Mutating a nanobody against a lipase helper protein

Our target was the lipase helper protein of Limnohabitans sp. 2KL-1, or possibly one domain of it.

Target sequence: MSALQANLPAQVKAELDAPRQVLLLQHKVEQLREQGASDDEIYRLRAQTVNPEAAARLAELDREEAAWKNRIAQYQVARQQILQSGDSAAQQQAALQQLQMRQFSAQERPRLTAYEGP

Starting nanobody, numbered sequentially along the chain: QVQLQESGGGLVQAGGSLRLSCKASGIPPGRRITTWYRQAPGKERELVALIILEDLGLTVDSVKGRFTISRDNVQNTVYLEMNNLKPEDTAVYYCNAFRLFSGTEYWGQGTQVTVSS

In silico complex, binder last:
Amino acid sequence: MSALQANLPAQVKAELDAPRQVLLLQHKVEQLREQGASDDEIYRLRAQTVNPEAAARLAELDREEAAWKNRIAQYQVARQQILQSGDSAAQQQAALQQLQMRQFSAQERPRLTAYEGP
Amino acid sequence: QVQLQESGGGLVQAGGSLRLSCKASGIPPGRRITTWYRQAPGKERELVALIILEDLGLTVDSVKGRFTISRDNVQNTVYLEMNNLKPEDTAVYYCNAFRLFSGTEYWGQGTQVTVSS
């Protein structure tokens, strides 16, 4: 180890990189989910890296995202049934609008175009 | 599509203040990590600050106490308030957004901050 490396305080660099540790945490969480880690394991890692309050808030966002994915999957099935109905294009569009108003808030509806591809 | 637009850069004397803005579209305010980076001429891009959730802002030690990162959820805008600016803060400042669930990363075009002595 060179003298220059011995003179760099590791703890000072770690403290200067605190925001980087949060970014690395998010990447590690993605990897852990791919490996089948439990929600409890992810909570503990986030709580240790940031704090318990932030970990709880991030877990709520995870649950909201999972619920959103389920709602989108149901919407895509229902949309496909409307498009395959044999009704006119005007009737299909009206049915799609009614489906969207029933299942999504006005704030959520602009996000639906991202899921309406083939 | 996600788009980030920075603004608020400029020329300022040492000891002065600036507030940078990063307006986002296409990502809800609470579903991303927003990060400010800076790059001085001939140097590597370096992390300055980030905000996660509505209110958990973190800054690197070299700007701690001088820079504050915050968010306006109504305008979907993240701010970097820079006080007591020093010539070494001179750089192009870039906004970055990292989408929480997908991991997709987006960059703004940068805004110049120049601090004269």
């Amino acid at each position: 180890m060179s003298a220059l490396q011995a003179n760099l305080p590791a703890q000072v660099k770690a403290e200067l990189d605190a925001p980087r540790q949060v970014l690395l945490l998010q990447h590690k969480v993605e990897q852990l989910r791919e490996q089948g880690a439990s929600d409890d394991e992810i909570y503990r890692l986030r709580a240790q890296t940031v704090n318990p309050e932030a970990a709880a808030r991030l877990a709520e966002l995870d649950r909201e995202e999972a619920a959103w994915k389920n709602r989108i999957a149901q919407y895509q099935v229902a949309r496909q049934q409307i498009l395959q109905s044999g009704d006119s294009a005007a009737q299909q569009q009206a049915a799609l609008q009614q489906l969207q108003m029933r299942q999504f808030s006005a704030q959520e509806r602009p996000r639906l175009t991202a899921y309406e591809g083939p | 599509q996600v788009q980030l637009q920075e603004s608020g850069g400029g020329l300022v004397q040492a000891g002065g203040s600036l507030r940078l803005s990063c307006k986002a579209s296409g990502i809800p305010p609470g579903r991303r990590i927003t990060t400010w980076y800076r790059q001085a001429p001939g140097k590597e891009r370096e992390l300055v600050a980030l905000i996660i959730l509505e209110d958990l802002g973190l800054t690197v030690d070299s700007v701690k106490g001088r820079f504050t990162i915050s968010r306006d959820n109504v305008q979907n805008t993240v701010y970097l308030e820079m006080n007591n600016l020093k010539p070494e803060d001179t750089a192009v400042y870039y906004c970055n957004a990292f989408r929480l669930f997908s991991g997709t990363e987006y960059w703004g075009q940068g805004t110049q901050v120049t601090v004269s002595s």

Every structure and every effect on binding described here was predicted by a computer model, not measured at the bench.

We began with Leu58Ala in the nanobody's CDR2, where the leucine rested on the target's Pro19 and Val22. The modelled interface held steady, and the starting design remained our baseline. Alanine kept only Pro19 and some CDR3 contacts lapsed, so the leucine's extra reach seemed dispensable.

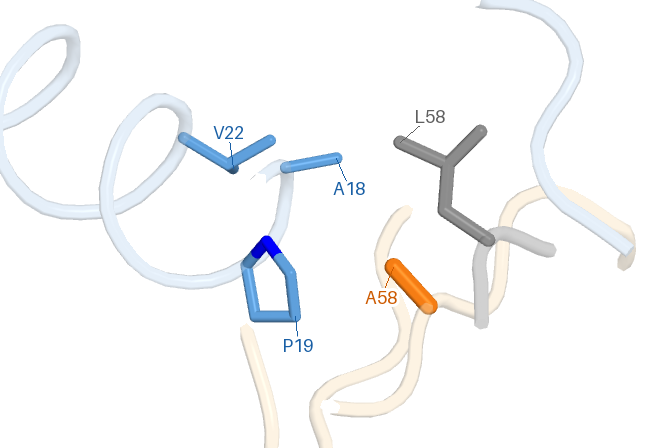
Leu58Ala, with the old side chain gray, the new one orange, and target residues Ala18, Pro19 and Val22 blue. Dashes in these pictures mark polar contacts in a single prediction; some don't hold up in repeat predictions, and the text doesn't count them.

Next came Phe101Lys in CDR3, replacing a ring that lay against the target's Asp62, Glu65 and Lys69. The modelled interface deteriorated. No reliable pose emerged to show why, but nearby acids were apparently not enough to make lysine suitable.

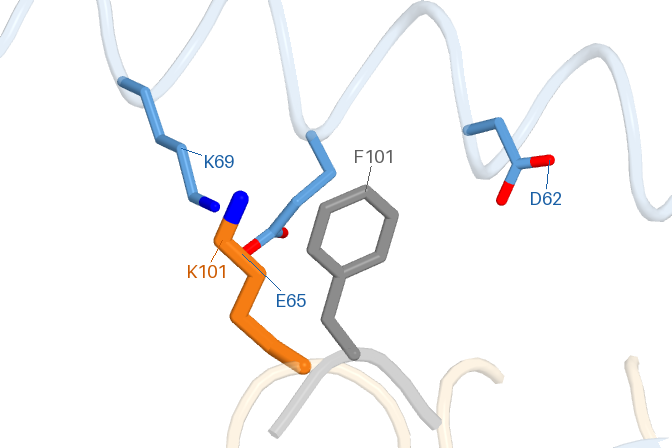
Phe101Lys laid onto the earlier pose, beside target Asp62, Glu65 and Lys69.

Leu50Phe enlarged a CDR2 leucine nestled among the target's Pro19, Val22 and Leu23. Here the modelled interface deteriorated sharply, and the nanobody could not be placed with confidence. This hydrophobic patch probably lacked room for a rigid ring.

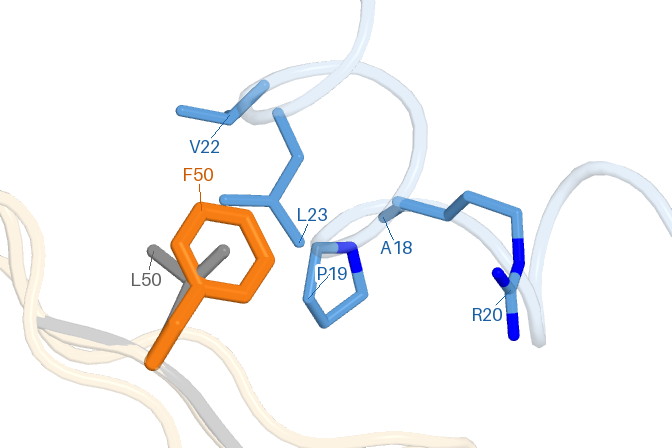
Leu50Phe on the earlier pose, with target Ala18, Pro19, Arg20, Val22 and Leu23.

Phe101Ala removed the CDR3 ring from beside the target's Asp62, Glu65 and Lys69. The result was a large deterioration in the modelled interface, with no dependable pose. This baseline may have relied on the ring's broad packing surface.

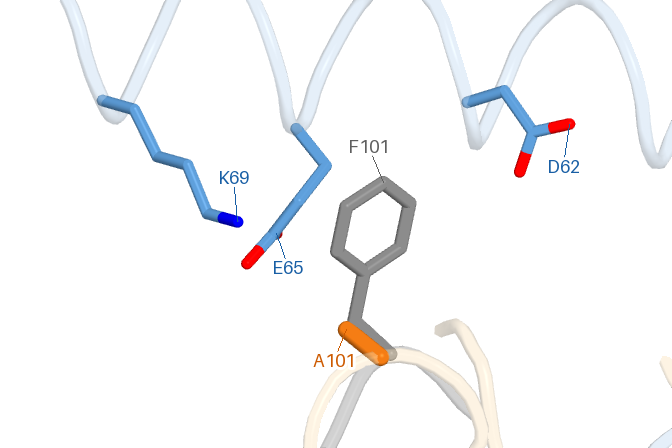
Phe101Ala on the earlier pose, facing target Asp62, Glu65 and Lys69.

Leu56Lys put a charge where a CDR2 leucine had grazed the target's Val50 and Ala54. The modelled interface deteriorated badly, leaving the pose uncertain. Lysine may have been poorly suited to nonpolar neighbors, or to the target's positive Arg57 nearby.

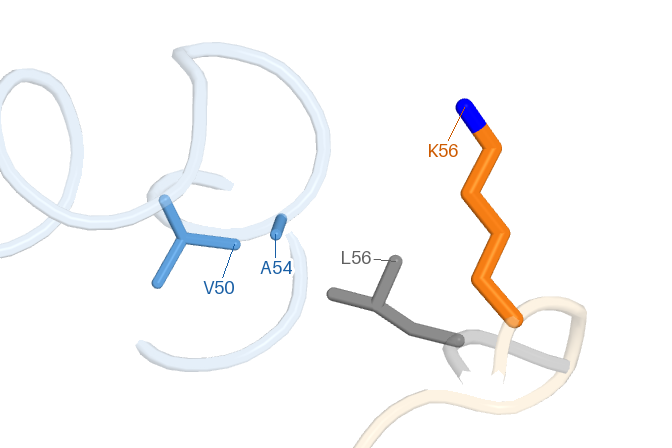
Leu56Lys on the earlier pose, near target Val50 and Ala54.

Leu56Tyr replaced that same leucine at the fringe of the target's Val50 and Ala54. The modelled interface improved, and this became the baseline. Tyrosine hydrogen-bonded to the target's Asn51 and lay along Glu53, Ala54 and Arg57, suggesting that a ring with a polar tip suited this mixed surface. Elsewhere, CDR1 reached the target's Glu60, Pro110 and Arg111 while some other packing was lost, so the benefit need not have been purely local.

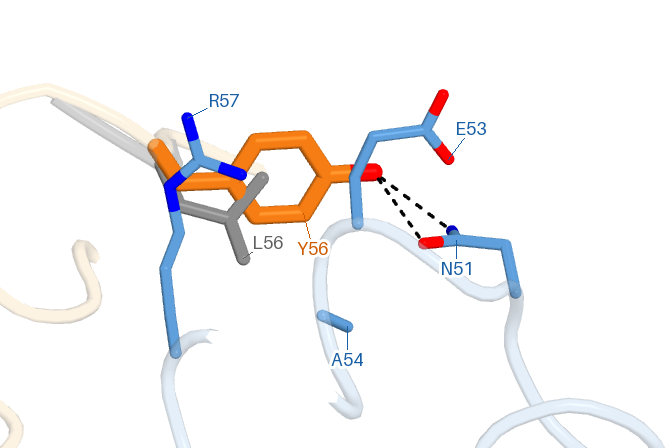
Leu56Tyr, with the old binder laid onto the new pose, beside target Asn51, Glu53, Ala54 and Arg57.

In the following round, Phe98Arg changed a CDR3 ring that leaned on the target's Gln26. This improved the modelled interface, and Arg98 joined Tyr56 in the baseline. Arginine made a hydrogen bond to the target's His27 and a salt bridge with Glu30, probably satisfying polar groups that phenylalanine could not. The pose also shifted: the recent CDR1 contacts disappeared, while the nanobody's Ile33 settled on target Gln26, and its Leu53 on target Ala54 and Leu58.

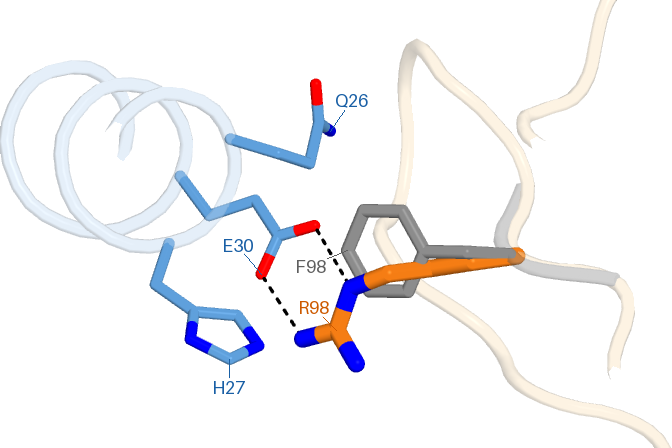
Phe98Arg, with the old binder laid onto the new pose, beside target Gln26, His27 and Glu30.

Phe101Leu revisited the CDR3 ring, which now touched the target's Arg33, Asp62, Glu65, Ala66 and Lys69. The modelled interface was essentially unchanged, so phenylalanine stayed. Leucine preserved a backbone hydrogen bond to Arg33 and much of the packing, and the nanobody's Arg99 gained a salt bridge with target Glu65. In this pose, an aromatic side chain appeared optional.

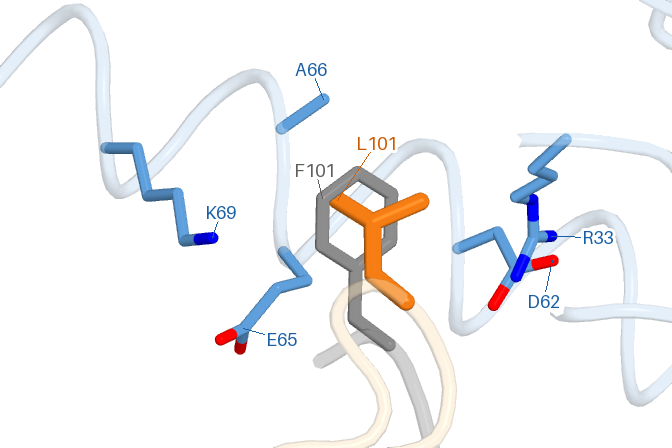
Phe101Leu among target Arg33, Asp62, Glu65, Ala66 and Lys69.

Gly30Pro/Leu50Phe/Leu53Pro/Leu100Tyr altered all three CDRs. Gly30 had brushed target Leu61, Leu50 had filled the patch around target Val22, and Leu53 had covered target Ala54, Arg57 and Leu58. Leu100 had touched target Leu58 and made a backbone hydrogen bond to Gln26. The modelled interface deteriorated severely, with no trustworthy pose. Leu50Phe was a suspect, having been damaging alone, although the prolines or tyrosine could also have disturbed the loops.

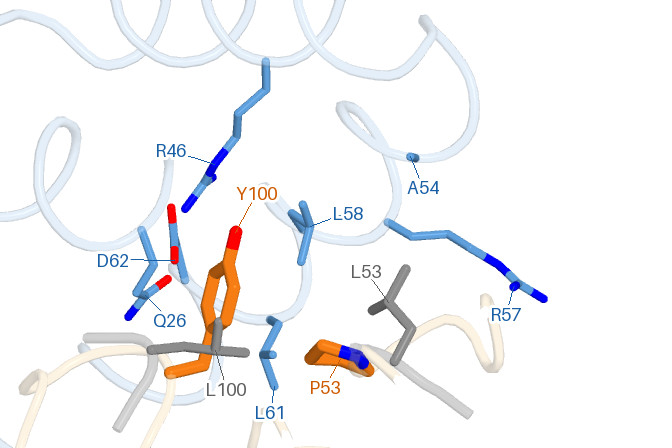
Leu100Tyr and Leu53Pro, with target Gln26, Arg46, Ala54, Arg57, Leu58, Leu61 and Asp62.

Glu54Gln neutralized a CDR2 acid that only skimmed the target's Arg57. It made no real difference to the modelled interface and was not kept. Glutamine remained just as peripheral, suggesting that the charge contributed little.

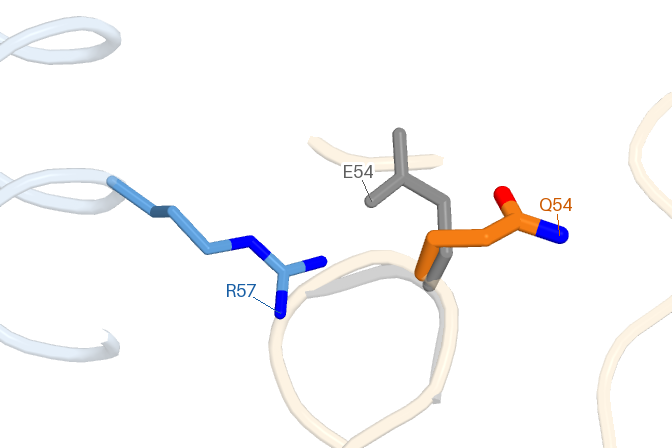
Glu54Gln beside target Arg57.

With Thr35Ile, we turned to a CDR1 threonine just within reach of the target's Leu23. The modelled interface stayed level, and the baseline stood. Isoleucine did pack against Leu23, and the nanobody's Val60 met target Asp17, but these added contacts brought no evident benefit.

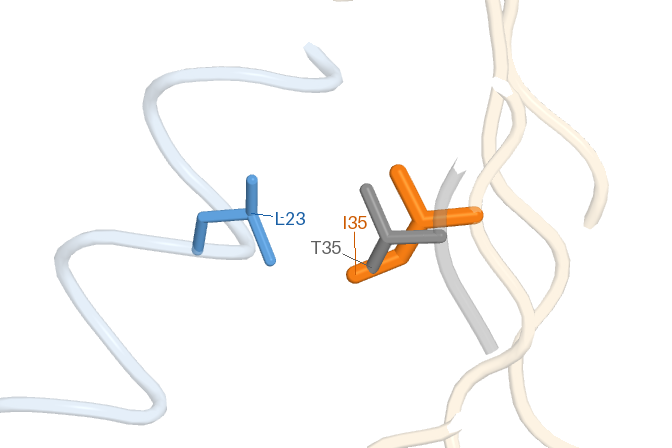
Thr35Ile beside target Leu23.

Glu54Lys reversed the CDR2 charge at the edge of the target's Arg57. The modelled interface neither improved nor deteriorated, and glutamate was retained. Lysine also made only glancing contact; like glutamine, it probably faced mostly solvent.

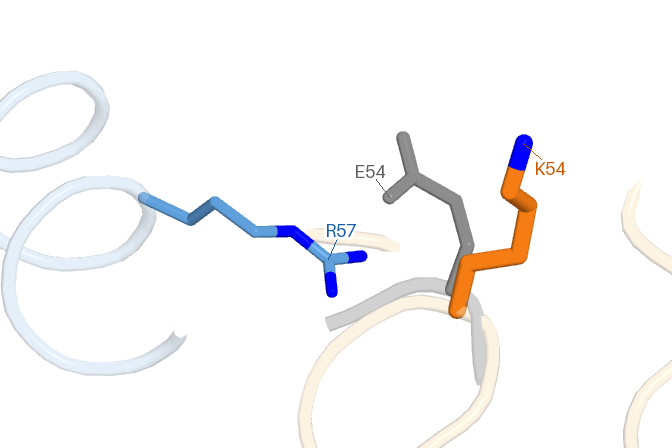
Glu54Lys near target Arg57.

Then came Gly30Ser/Tyr56Leu/Leu58Ala/Arg98Gly. Gly30 and Tyr56 by now only brushed the target's Leu61 and Asn51, respectively. The nanobody's Leu58 sat on target Ala18 and Pro19, and Arg98 held target His27 and Glu30. Together, these mutations made the modelled interface deteriorate. In a shifted pose, Leu56 met target Ala54 and Ala58 kept its neighbors, but Ser30 and Gly98 had no stable partners. Losing the arginine's bonds was a plausible cause, though this round did not isolate it.

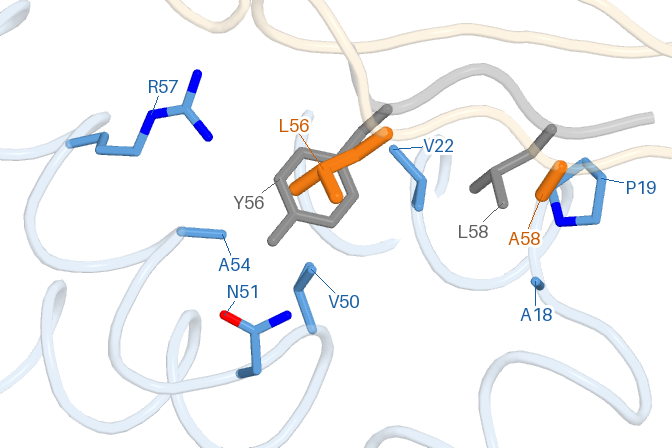
Leu58Ala and Tyr56Leu, with target Ala18, Pro19, Val22, Val50, Asn51, Ala54 and Arg57.

Thr59Val swapped a hydroxyl for a methyl in CDR2, at a marginal contact with the target's Pro19. Little changed in the modelled interface, so threonine remained. Valine hardly reached Pro19 either, which may explain why polarity mattered so little.

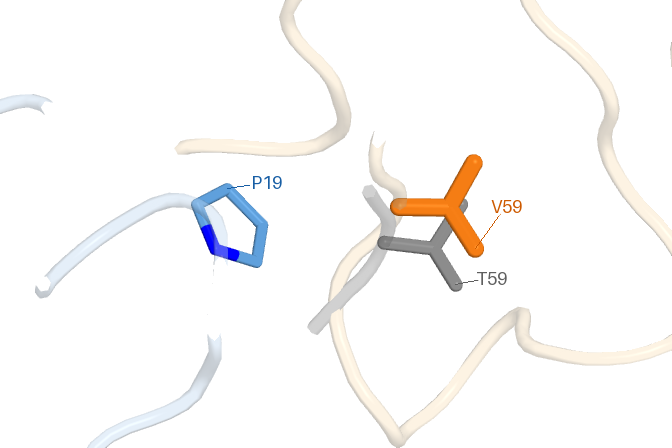
Thr59Val beside target Pro19.

Gly103Tyr added a large side chain where CDR3 passed lightly by the target's Glu30. The modelled interface deteriorated. Tyrosine did lie against target His27 and Glu30, but the nanobody's Phe101 lost touch with target Lys69. Perhaps the ring crowded the partners of Arg98, or the loop needed glycine's flexibility.

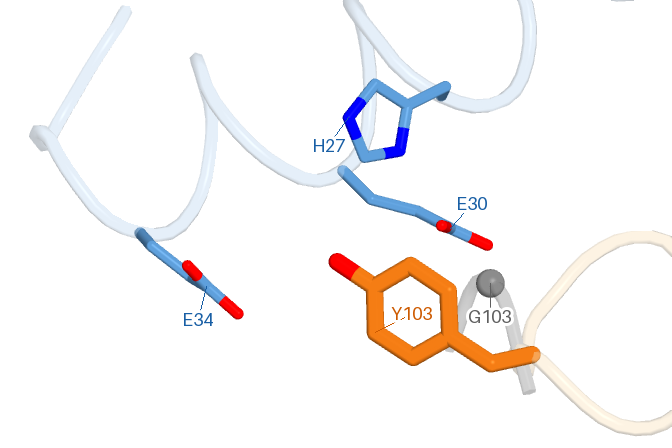
Gly103Tyr with target His27, Glu30 and Glu34.

Phe101Ser put a small polar residue in place of the CDR3 ring spanning the target's Arg33, Asp62, Glu65, Ala66 and Lys69. The modelled interface held its ground, and the baseline kept phenylalanine. Serine touched only Glu65, while the nanobody's Val60 reached target Asp17. Why had alanine been so costly earlier? Possibly Tyr56 and Arg98 had since made the design less dependent on this position.

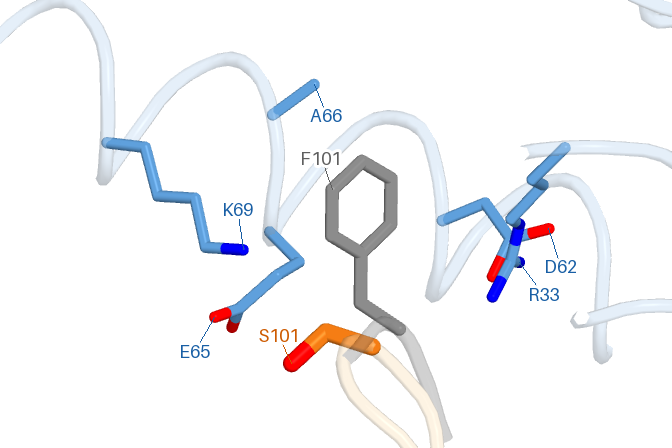
Phe101Ser among target Arg33, Asp62, Glu65, Ala66 and Lys69.

Ile52Leu/Leu58Arg/Arg99Gly/Ser102Thr changed two loops. In CDR2, Ile52 had touched the target's Leu58, and the nanobody's own Leu58 had rested on target Ala18 and Pro19. In CDR3, Arg99 had grazed target Gln26 and Glu30, while Ser102 had no lasting partner. The modelled interface improved, and all four mutations entered the baseline. Leu52 added contact with target Val22, Arg58 kept the old packing, and Gly99 remained marginal. Thr102 lay against target Glu65, hydrogen-bonding through both backbone and side chain. Fuller hydrophobic packing and a more pliable, better-anchored CDR3 may both have helped, but no single mutation could be credited.

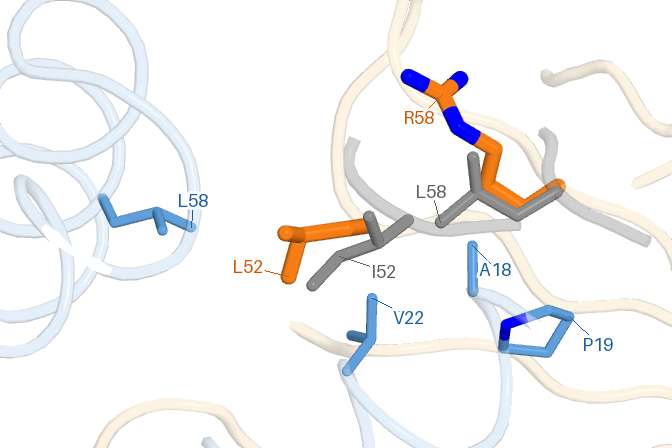
Leu58Arg and Ile52Leu, with target Ala18, Pro19, Val22 and Leu58.

That design was the best overall, carrying Ile52Leu/Leu56Tyr/Leu58Arg/Phe98Arg/Arg99Gly/Ser102Thr. Its modelled interface had improved greatly over the start, although confidence in it was only moderate.

Final sequence: QVQLQESGGGLVQAGGSLRLSCKASGIPPGRRITTWYRQAPGKERELVALILLEDYGRTVDSVKGRFTISRDNVQNTVYLEMNNLKPEDTAVYYCNARGLFTGTEYWGQGTQVTVSS

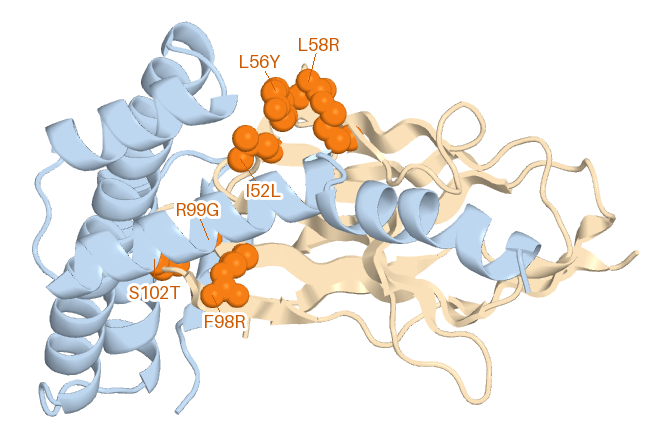
The whole final complex, with the target pale blue, the nanobody pale orange, and side chains that differ from the start as orange spheres.

So what did this target want? The predictions favored aliphatic side chains on its hydrophobic surface: the nanobody's Leu47, Leu50, Leu52 and Leu53 over the target's Pro19, Val22, Leu23, Ala54 and Leu58. Around that core they favored complementary charges, with Arg98 meeting target Glu30. Arg31 likewise paired with target Glu64, and Asp55 with target Arg57, though neither was tested by mutation. Tyrosine was preferred at nanobody position 56, even though its contacts moved, ending on target Val50. CDR3 residues 100 to 102 supplied backbone hydrogen bonds to the target's Gln26, Arg33 and Glu65, supported by the hydroxyl of Thr102.

On the nanobody, the predictions argued against phenylalanine at 50, lysine at 56 and tyrosine at 103, and against lysine or alanine at 101, at least in the starting design. They were indifferent to the single mutations tried at 35, 54, 58 and 59. Overall, they favored a snug leucine core bordered by well-matched polar partners over simply adding bulk.